# Reading a minibinder interface on a DUF600 protein

The starting design is an 84-residue minibinder that rests its helices and a short strand against the DUF600 domain-containing protein of Photobacterium kishitanii.

Target sequence: METFEDIYQHIGQAMFNALPDEWDSAYFYISIKRIYPRACEYKESYFLKGVESDFSVDENDGDYGCTDTFFELYDLMQKDDSDVPWNKARFELKPDGSFDIQSKYDEDFAWLKSLNLRRKKIMIFMKVLILILSTRLKLGMVYQKILTAIG

Starting design: MMSEEEKEILRELIKMMKKIMKLLKKARKTGDEKILDKGLSMLRKYMEKAEENDIDDDPALFFLWYLMRFAAGEDPPKFYFPLR

This is the structural model for those sequences.
């Protein structure tokens, strides 16, 4: 990909190829967490009659698509190695082929990285989270079972 | 510079992360305690393997960030962590 238009066209075409027959609007969201080696979060969704549903453009780590194209967009916008043009982007697509892209920068992960946690400390936090997950999810499951029984 | 053996270990850990996330999301959606217990059991196995392989802490830190938001009731996005 060499131009902004080539990048946007690739993203839009990849989404079109993966979308179902009927949809009103769709988006591809990305949040970059690391540039080298690359790491990000991403979400692809579409709306149909007000209902949001997930879909998948990128299915495997080794097979690539839109996430790598967004990193190419980042590289094209980056003025020099110290420049951070954005770390979050949202590409919105309509069935007629029109699109909109918005980007921003925020530090939603930076606090956790600033703690400089080593592997052992990360595992300690995960042990705490296992307790929270077990307790909170089981409580929510009891509540859902009660709701289902009432009916 | 990461060796091919180190990359393969990380690929396995990332695959475990994805499966754990899938199990935890399914457990919350369905209310199935057996699926939750399977997901948490796999998370414990992930932690043992990750702790013994001090290669790149960023995937584990990223997974911690995901789990924190998931535990708070959020539905965090998918992740992409290529090793090439």

Binder helices 2 and 3 cover a largely hydrophobic target surface that includes Phe109, Leu112, Ile122, Met123, Met126, Ile130 and Leu133. Acidic binder residues around the start of helix 3 pair with target Arg34, Lys113 and Arg119. Near the binder's C-terminus, the strand makes backbone hydrogen bonds with target Cys40 and Tyr42.

All structures and outcomes here come from computational prediction, and none has been checked by experiment. Each design mutates the reference, meaning the best binder so far, which at first is the starting design.

## Design 1

Problem: Glu51 in binder helix 2 lies against target Met123. What does Glu51Asp do?

Solution: It outperforms the start in silico and becomes the reference. Asp51 keeps the charge and the Met123 contact on a shorter side chain, while a salt bridge to target Lys113 and a hydrogen bond to target Arg136 disappear elsewhere. These contacts do not explain the gain.

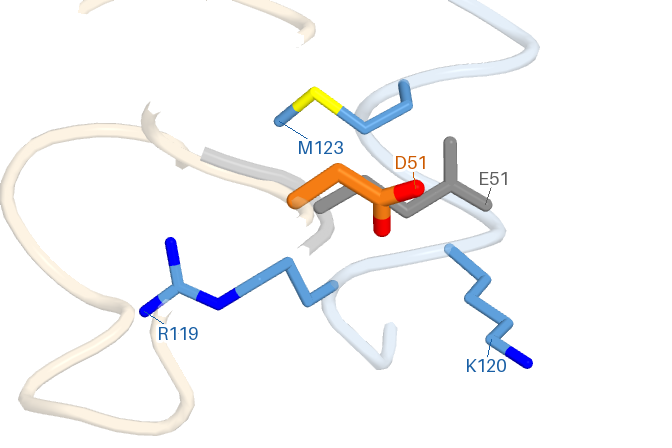
Glu51Asp, with the old side chain gray, the new one orange, and target Arg119, Lys120 and Met123 blue. The close-ups each come from a single predicted structure, whose polar contacts are dashed; some don't hold up in repeat predictions, and the text doesn't count them.

## Design 2

Problem: Binder Ala71 in helix 3 touches target Leu133 and Arg136, and Arg84 pairs with target Asp68. Binder Asp32 and Phe79 make only glancing contact. How does Asp32Gly/Ala71Leu/Phe79Trp/Arg84Ile fare?

Solution: The predicted loss is large. Leu71 adds contact with target Ile132, but Ile84 cannot keep the salt bridge, and the pose shifts. Extra bulk may displace the binder, though no single mutation can be blamed.

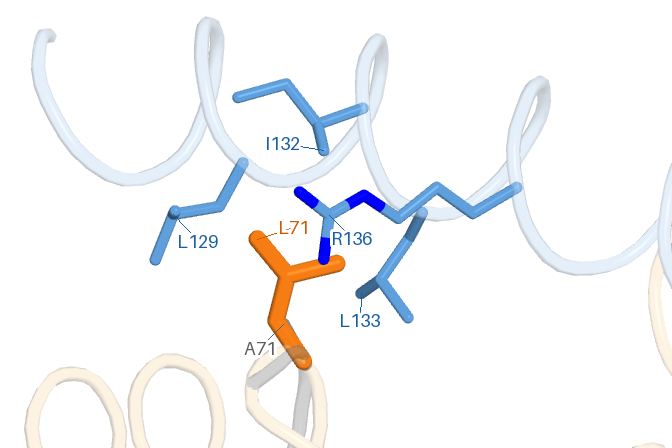
Ala71Leu with target Leu129, Ile132, Leu133 and Arg136.

## Design 3

Problem: Binder Pro77, just before the strand, rests on target Glu41 and Tyr42. What follows from Pro77Ser?

Solution: The design underperforms badly in silico and has no reliable placement on the target. Proline's rigid ring probably supplies packing and aligns the strand in a way that flexible serine cannot.

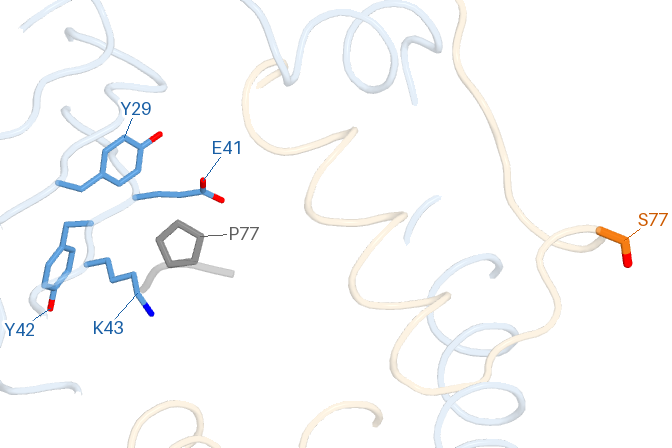
Pro77Ser overlaid on the reference pose, with target Tyr29, Glu41, Tyr42 and Lys43.

## Design 4

Problem: Ala50 in binder helix 2 touches target Met123, and its backbone hydrogen-bonds to target Arg119. What is the effect of Ala50Glu?

Solution: A large predicted loss follows. The binder adopts a different pose, in which Glu50 has no lasting target contact. This spot probably lacks room for a larger side chain, particularly a charged one.

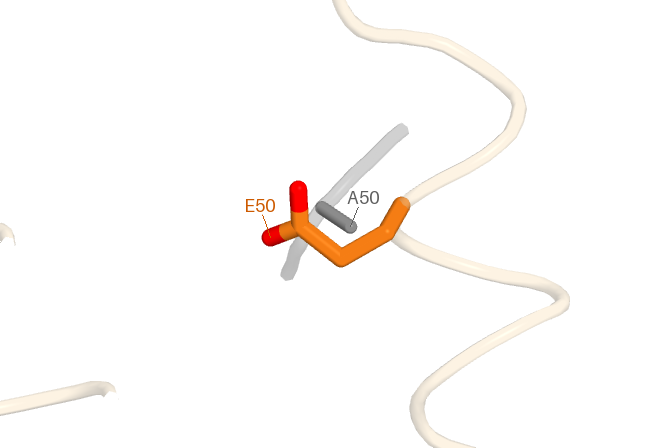
Ala50Glu, with the reference binder overlaid on this design's pose and no target residue near enough to draw.

## Design 5

Problem: Binder Arg69 and Arg84 pair with target Glu41 and Asp68, respectively. Strand residue Tyr80 contacts target Cys40, Tyr42, Thr67 and Asp68, while binder Pro82 meets target Arg38. How does Arg69Gln/Tyr80Arg/Pro82Ile/Arg84Lys compare?

Solution: It probably underperforms in silico. Arg80 bonds to target Asp63, Thr67 and Asp68, and Ile82 gains a backbone hydrogen bond with target Arg38 and packing against Phe71. The original salt bridges from positions 69 and 84 vanish, which may offset these additions.

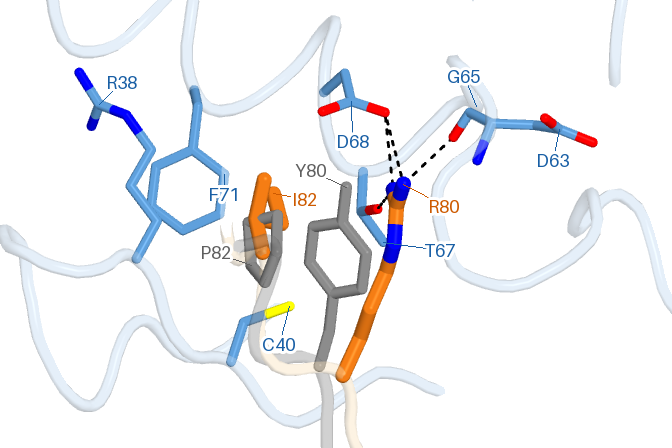
Tyr80Arg/Pro82Ile with target Arg38, Cys40, Asp63, Gly65, Thr67, Asp68 and Phe71.

## Design 6

Problem: In binder helix 3, Phe62 touches target Lys33, Ala39 and Phe109, and Leu64 touches target Ile122, Phe125 and Met126. Binder Phe70 rests on target Leu133, which binder Leu24 grazes. What does Leu24Ala/Phe62Ile/Leu64Ile/Phe70Ile do?

Solution: It brings a large predicted loss, with no dependable pose. Isoleucine branches close to the backbone and may fit this helix poorly, but the mutations' effects cannot be separated.

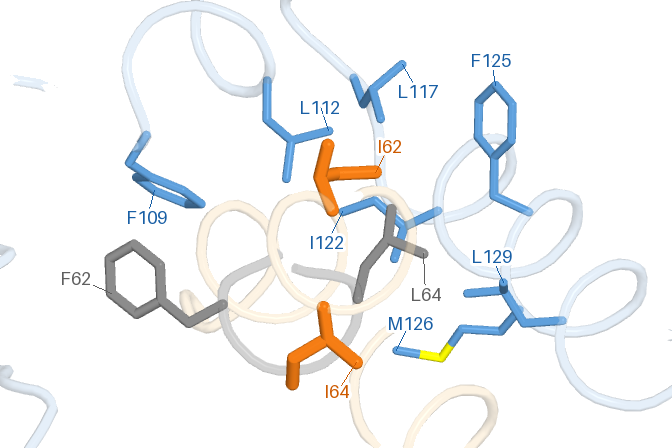
Phe62Ile/Leu64Ile overlaid on the reference pose, with target Phe109, Leu112, Leu117, Ile122, Phe125, Met126 and Leu129.

## Design 7

Problem: Binder Leu40 meets target Leu133 and Ser134. In helix 3, Leu61 and Trp65 both touch target Phe109 and Leu112, and Leu67 touches target Met126. What comes of Leu40Tyr/Leu61Phe/Trp65Phe/Leu67Tyr?

Solution: In silico it underperforms by a wide margin, and its placement becomes uncertain. Rigid rings in place of leucines, together with a smaller ring at position 65, may spoil the fit between the helices and the target.

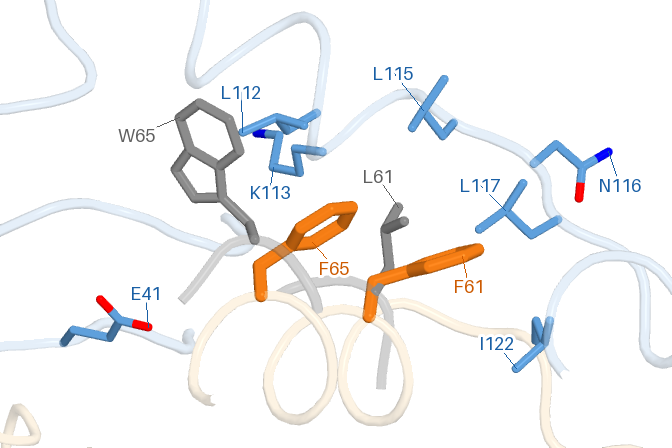
Leu61Phe/Trp65Phe with target Glu41, Leu112, Lys113, Leu115, Asn116, Leu117 and Ile122.

## Design 8

Problem: Met47 in binder helix 2 spans target Met123, Met126, Lys127 and Ile130. How does Met47Ile fare?

Solution: The result is a large predicted loss. Ile47 keeps its other partners but no longer reaches Ile130, and binder Asp56 loses its salt bridge to target Arg34. Methionine's long, flexible, unbranched chain seems to matter beyond simple hydrophobicity.

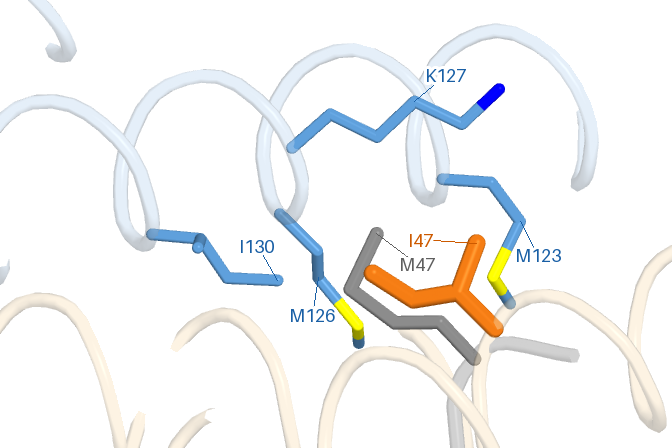
Met47Ile with target Met123, Met126, Lys127 and Ile130.

## Design 9

Problem: Binder Met47 spans that same patch, Ala72 grazes target Arg136, Asp75 pairs with target Lys43, and Phe81 covers target Ala39. What follows from Met47Phe/Ala72Ile/Asp75Glu/Phe81Tyr?

Solution: This design underperforms heavily in silico, leaving no trustworthy pose to inspect. A stiff ring at position 47 may fail to follow the surface as methionine does, although the other mutations could also be responsible.

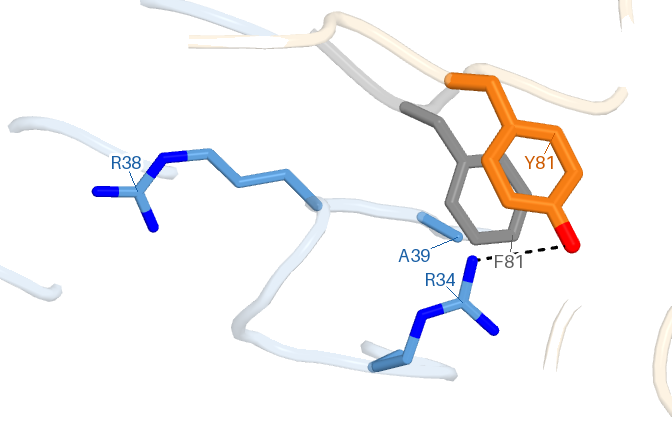
Phe81Tyr with target Arg34, Arg38 and Ala39.

## Design 10

Problem: Lys25 in binder helix 1 only brushes target Asp54. What does Lys25Ile do?

Solution: It gives a predicted loss. Ile25 has no stable target partner, and binder Met47, Ala50 and Asp58 each lose some packing. Lysine may offer a loose attraction to Asp54 or support the helix, but the local contacts explain little.

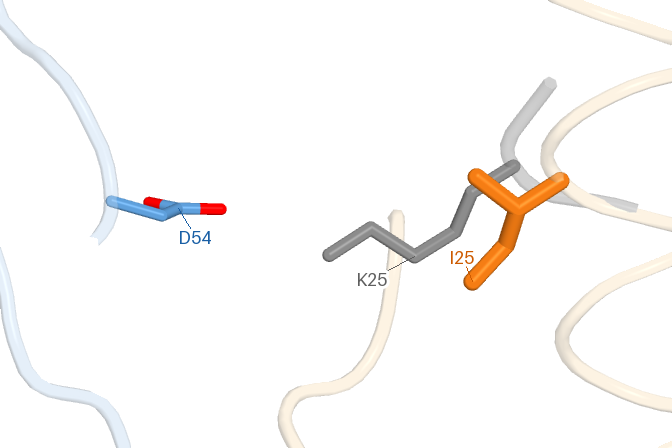
Lys25Ile with target Asp54.

## Design 11

Problem: Phe63 in binder helix 3 lies against target Met126. How does Phe63His compare?

Solution: It underperforms in silico. His63 hardly reaches Met126, and salt bridges to target Arg34 disappear, despite new contacts with target Ile35, Tyr36 and Arg118. A smaller, more polar ring probably covers methionine less well.

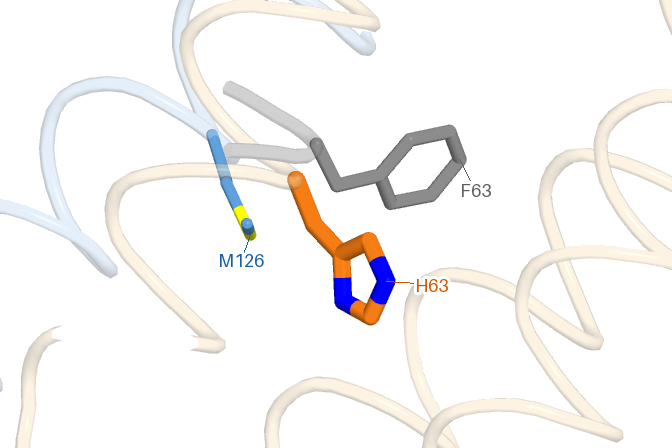
Phe63His with target Met126.

## Design 12

Problem: Binder Arg28 touches target Leu137, and Asp51 touches target Met123. On the binder strand, Lys78 pairs with target Tyr42 through the backbone and Glu44 through its charge, while Phe79 skims the target strand. What comes of Arg28Glu/Asp51Asn/Lys78Trp/Phe79Tyr?

Solution: The predicted loss is large, and no clear pose emerges. Tryptophan cannot replace the salt bridge to Glu44, which is one plausible cause among several.

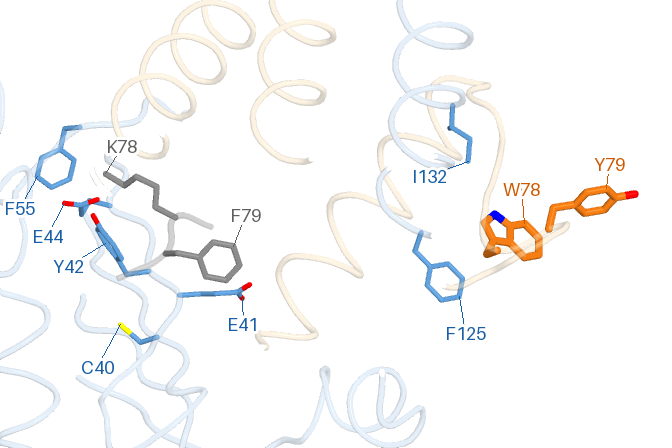
Lys78Trp/Phe79Tyr overlaid on the reference pose, with target Cys40, Glu41, Tyr42, Glu44, Phe55, Phe125 and Ile132.

## Design 13

Problem: Binder Glu33, Asp56 and Arg84 form salt bridges with target Lys138, Arg34 and Asp68, respectively. The backbone of binder Asn53 bonds to target Arg119. What is the effect of Glu33Gln/Asn53Ser/Asp56Gln/Arg84Ile?

Solution: It greatly underperforms the reference in silico. Those salt bridges are gone, and Ser53 only grazes Arg119. Together, the charge pairs may help hold the binder in position.

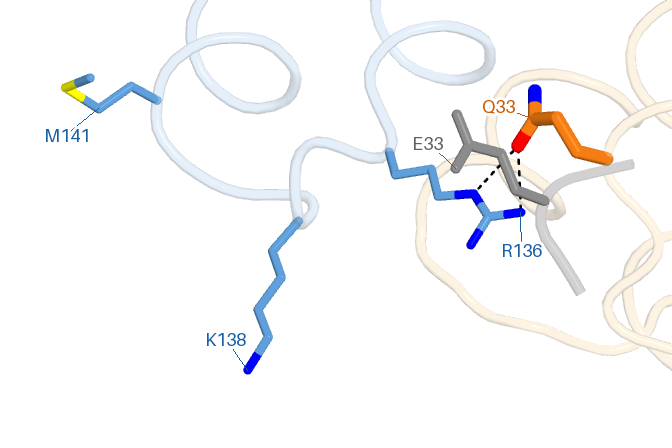
Glu33Gln with target Arg136, Lys138 and Met141.

## Design 14

Problem: In binder helix 3, Asp58 pairs with target Arg34, and Ala60 touches target Ile122. Binder Tyr80 hydrogen-bonds to target Cys40 and Asp68, and Pro82 meets target Arg38. How does Asp58Trp/Ala60Phe/Tyr80Lys/Pro82Gln fare?

Solution: A predicted gain makes this the new reference. Trp58 gives up the salt bridge but spreads over target Lys33, Arg34, Ala39 and Phe109, while Phe60 covers target Arg119, Ile122 and Met123.

Lys80 keeps the backbone bond to Cys40, forms salt bridges with the target's Asp58 and Asp68, and hydrogen-bonds to its Thr67 and Asp63 backbone. Gln82 bonds to target Asp68 and the Arg38 backbone and touches Phe71. Broader aromatic packing and a positive charge in an acidic pocket may both help, but no mutation is tested alone.

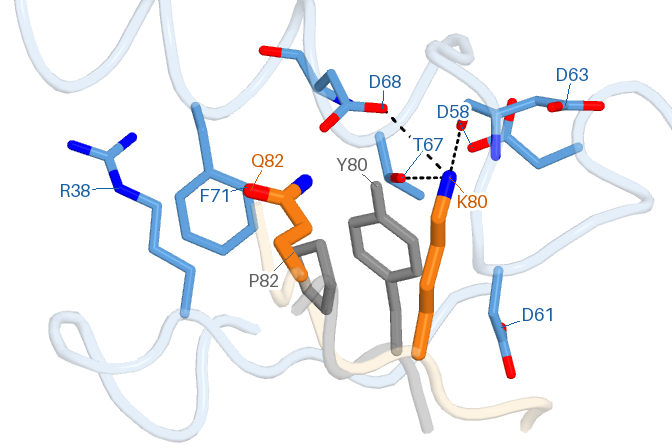
Tyr80Lys/Pro82Gln with target Arg38, Asp58, Asp61, Asp63, Thr67, Asp68 and Phe71.

## Design 15

Problem: Binder Leu40 meets target Leu133 and Ser134, and Phe60 covers target Arg119, Ile122 and Met123. Binder Tyr46 and Phe79 make marginal contact. What does Leu40Ile/Tyr46Arg/Phe60Val/Phe79Lys do?

Solution: It produces a large predicted loss and cannot be placed reliably. Valine may be too short to replace the ring at position 60, and the other mutations may disturb the binder's own packing.

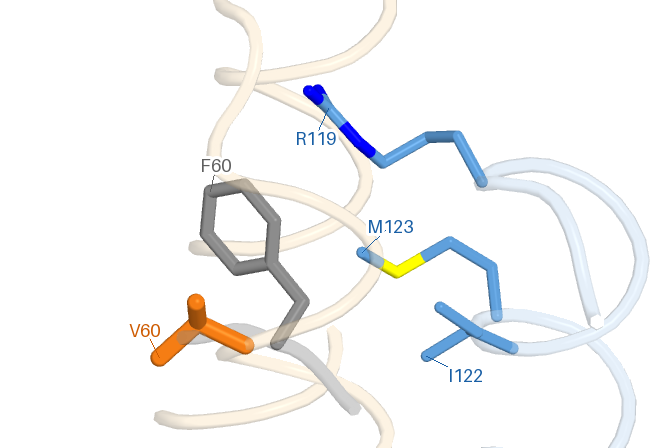
Phe60Val overlaid on the reference pose, with target Arg119, Ile122 and Met123.

## Design 16

Problem: Binder Trp58 covers target Lys33, Arg34, Ala39 and Phe109. Binder Phe63 touches target Met126, Tyr66 touches target Glu41, and Gln82 bonds to target Arg38 and Asp68. What follows from Trp58Gln/Phe63Ile/Tyr66His/Gln82Leu?

Solution: The design underperforms sharply in silico. Gln58 contacts only Arg34, His66 scarcely reaches Glu41, and Leu82 loses the hydrogen bond to Asp68, although Ile63 still meets Met126. Binder Leu40 and Arg44 also lose contacts. Thinner packing and a nonpolar group beside an acid probably contribute.

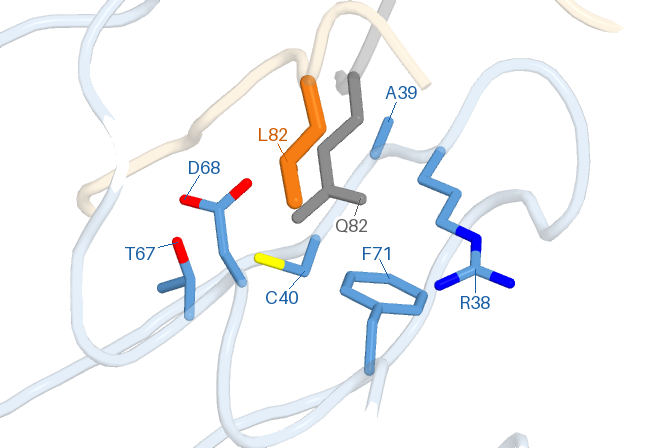
Gln82Leu with target Arg38, Ala39, Cys40, Thr67, Asp68 and Phe71.

## Design 17

Problem: Along binder helix 3, Phe63 and Leu64 share target Met126, Tyr66 meets target Glu41, and Ala71 meets target Leu133. How does Phe63Val/Leu64Met/Tyr66His/Ala71Trp compare?

Solution: The predicted loss is large, with the pose unresolved. Smaller residues at positions 63 and 66 may leave gaps, while tryptophan may crowd position 71. Their separate contributions are unknown.

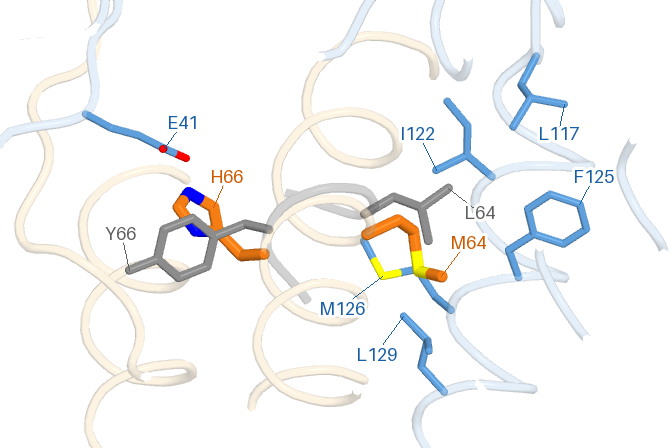
Leu64Met/Tyr66His overlaid on the reference pose, with target Glu41, Leu117, Ile122, Phe125, Met126 and Leu129.

## Design 18

Problem: Binder Leu61 nestles among target Phe109, Leu112, Lys113, Leu117 and Ile122. The backbone of binder Ala50 bonds to target Arg119, Gln82 bonds to target Arg38 and Asp68, and Gly73 has no regular partner. What comes of Ala50Val/Leu61Phe/Gly73Ile/Gln82Val?

Solution: It underperforms severely in silico. Val50 touches Arg119 without the hydrogen bond, Phe61 misses Leu117 and Ile122, Val82 loses steady contact, and Ile73 merely brushes target Arg136. The loss may be spread over several sites.

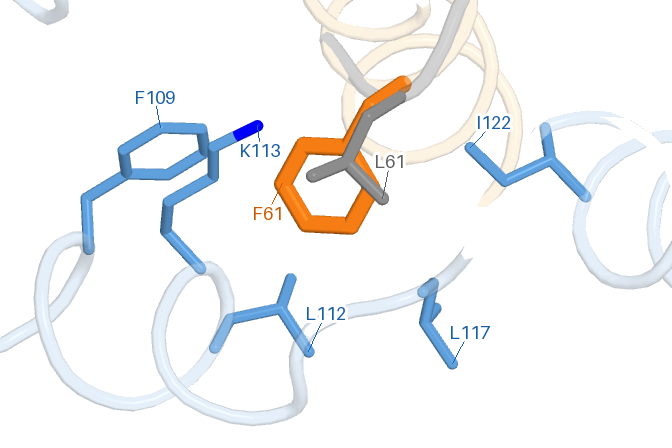
Leu61Phe with target Phe109, Leu112, Lys113, Leu117 and Ile122.

## What this target wants from a binder

Design 14 is the best overall. It carries Glu51Asp/Asp58Trp/Ala60Phe/Tyr80Lys/Pro82Gln and far outperforms the starting design in silico.

Final design: MMSEEEKEILRELIKMMKKIMKLLKKARKTGDEKILDKGLSMLRKYMEKADENDIDDWPFLFFLWYLMRFAAGEDPPKFKFQLR

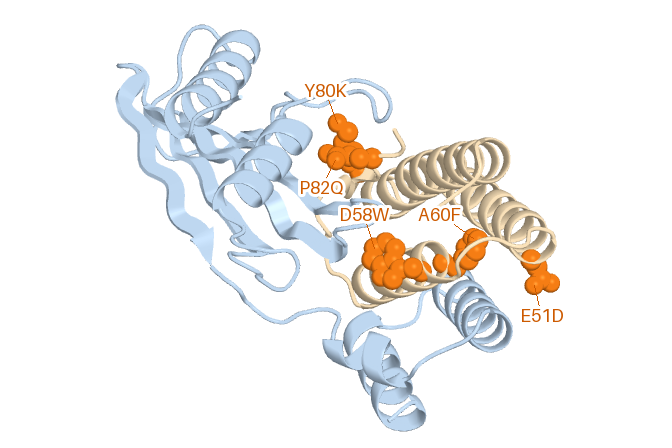
The final complex, with the target pale blue, the binder pale orange, and side chains that differ from the start as orange spheres.

On the binder's helices, the predictions favor hydrophobic side chains of particular shapes. Single mutations support flexible Met47 and aromatic Phe63 against the target surface around Met126. Evidence for large rings at positions 58 and 60, and for leucines at 40, 61, 64 and 67, comes only from combined mutations.

Around the strand, they favor rigid Pro77 and backbone pairing from binder positions 78, 80 and 82 to target Tyr42, Cys40 and Arg38. Lysines at 78 and 80 and glutamine at 82 appear to suit the nearby target acids, though these too are tested only in combination. Near the turn between helices 2 and 3, the favored binder has small Ala50, short acidic Asp51, and aspartates at 56 and 57 facing target Arg34 and Arg119.

The predictions argue against enlarging binder Ala50, swapping Pro77 for serine, or placing isoleucine at 47 or even at the peripheral position 25. More tentatively, they disfavor bulk at 71, phenylalanine at 61, and removing several salt bridges without supplying new contacts.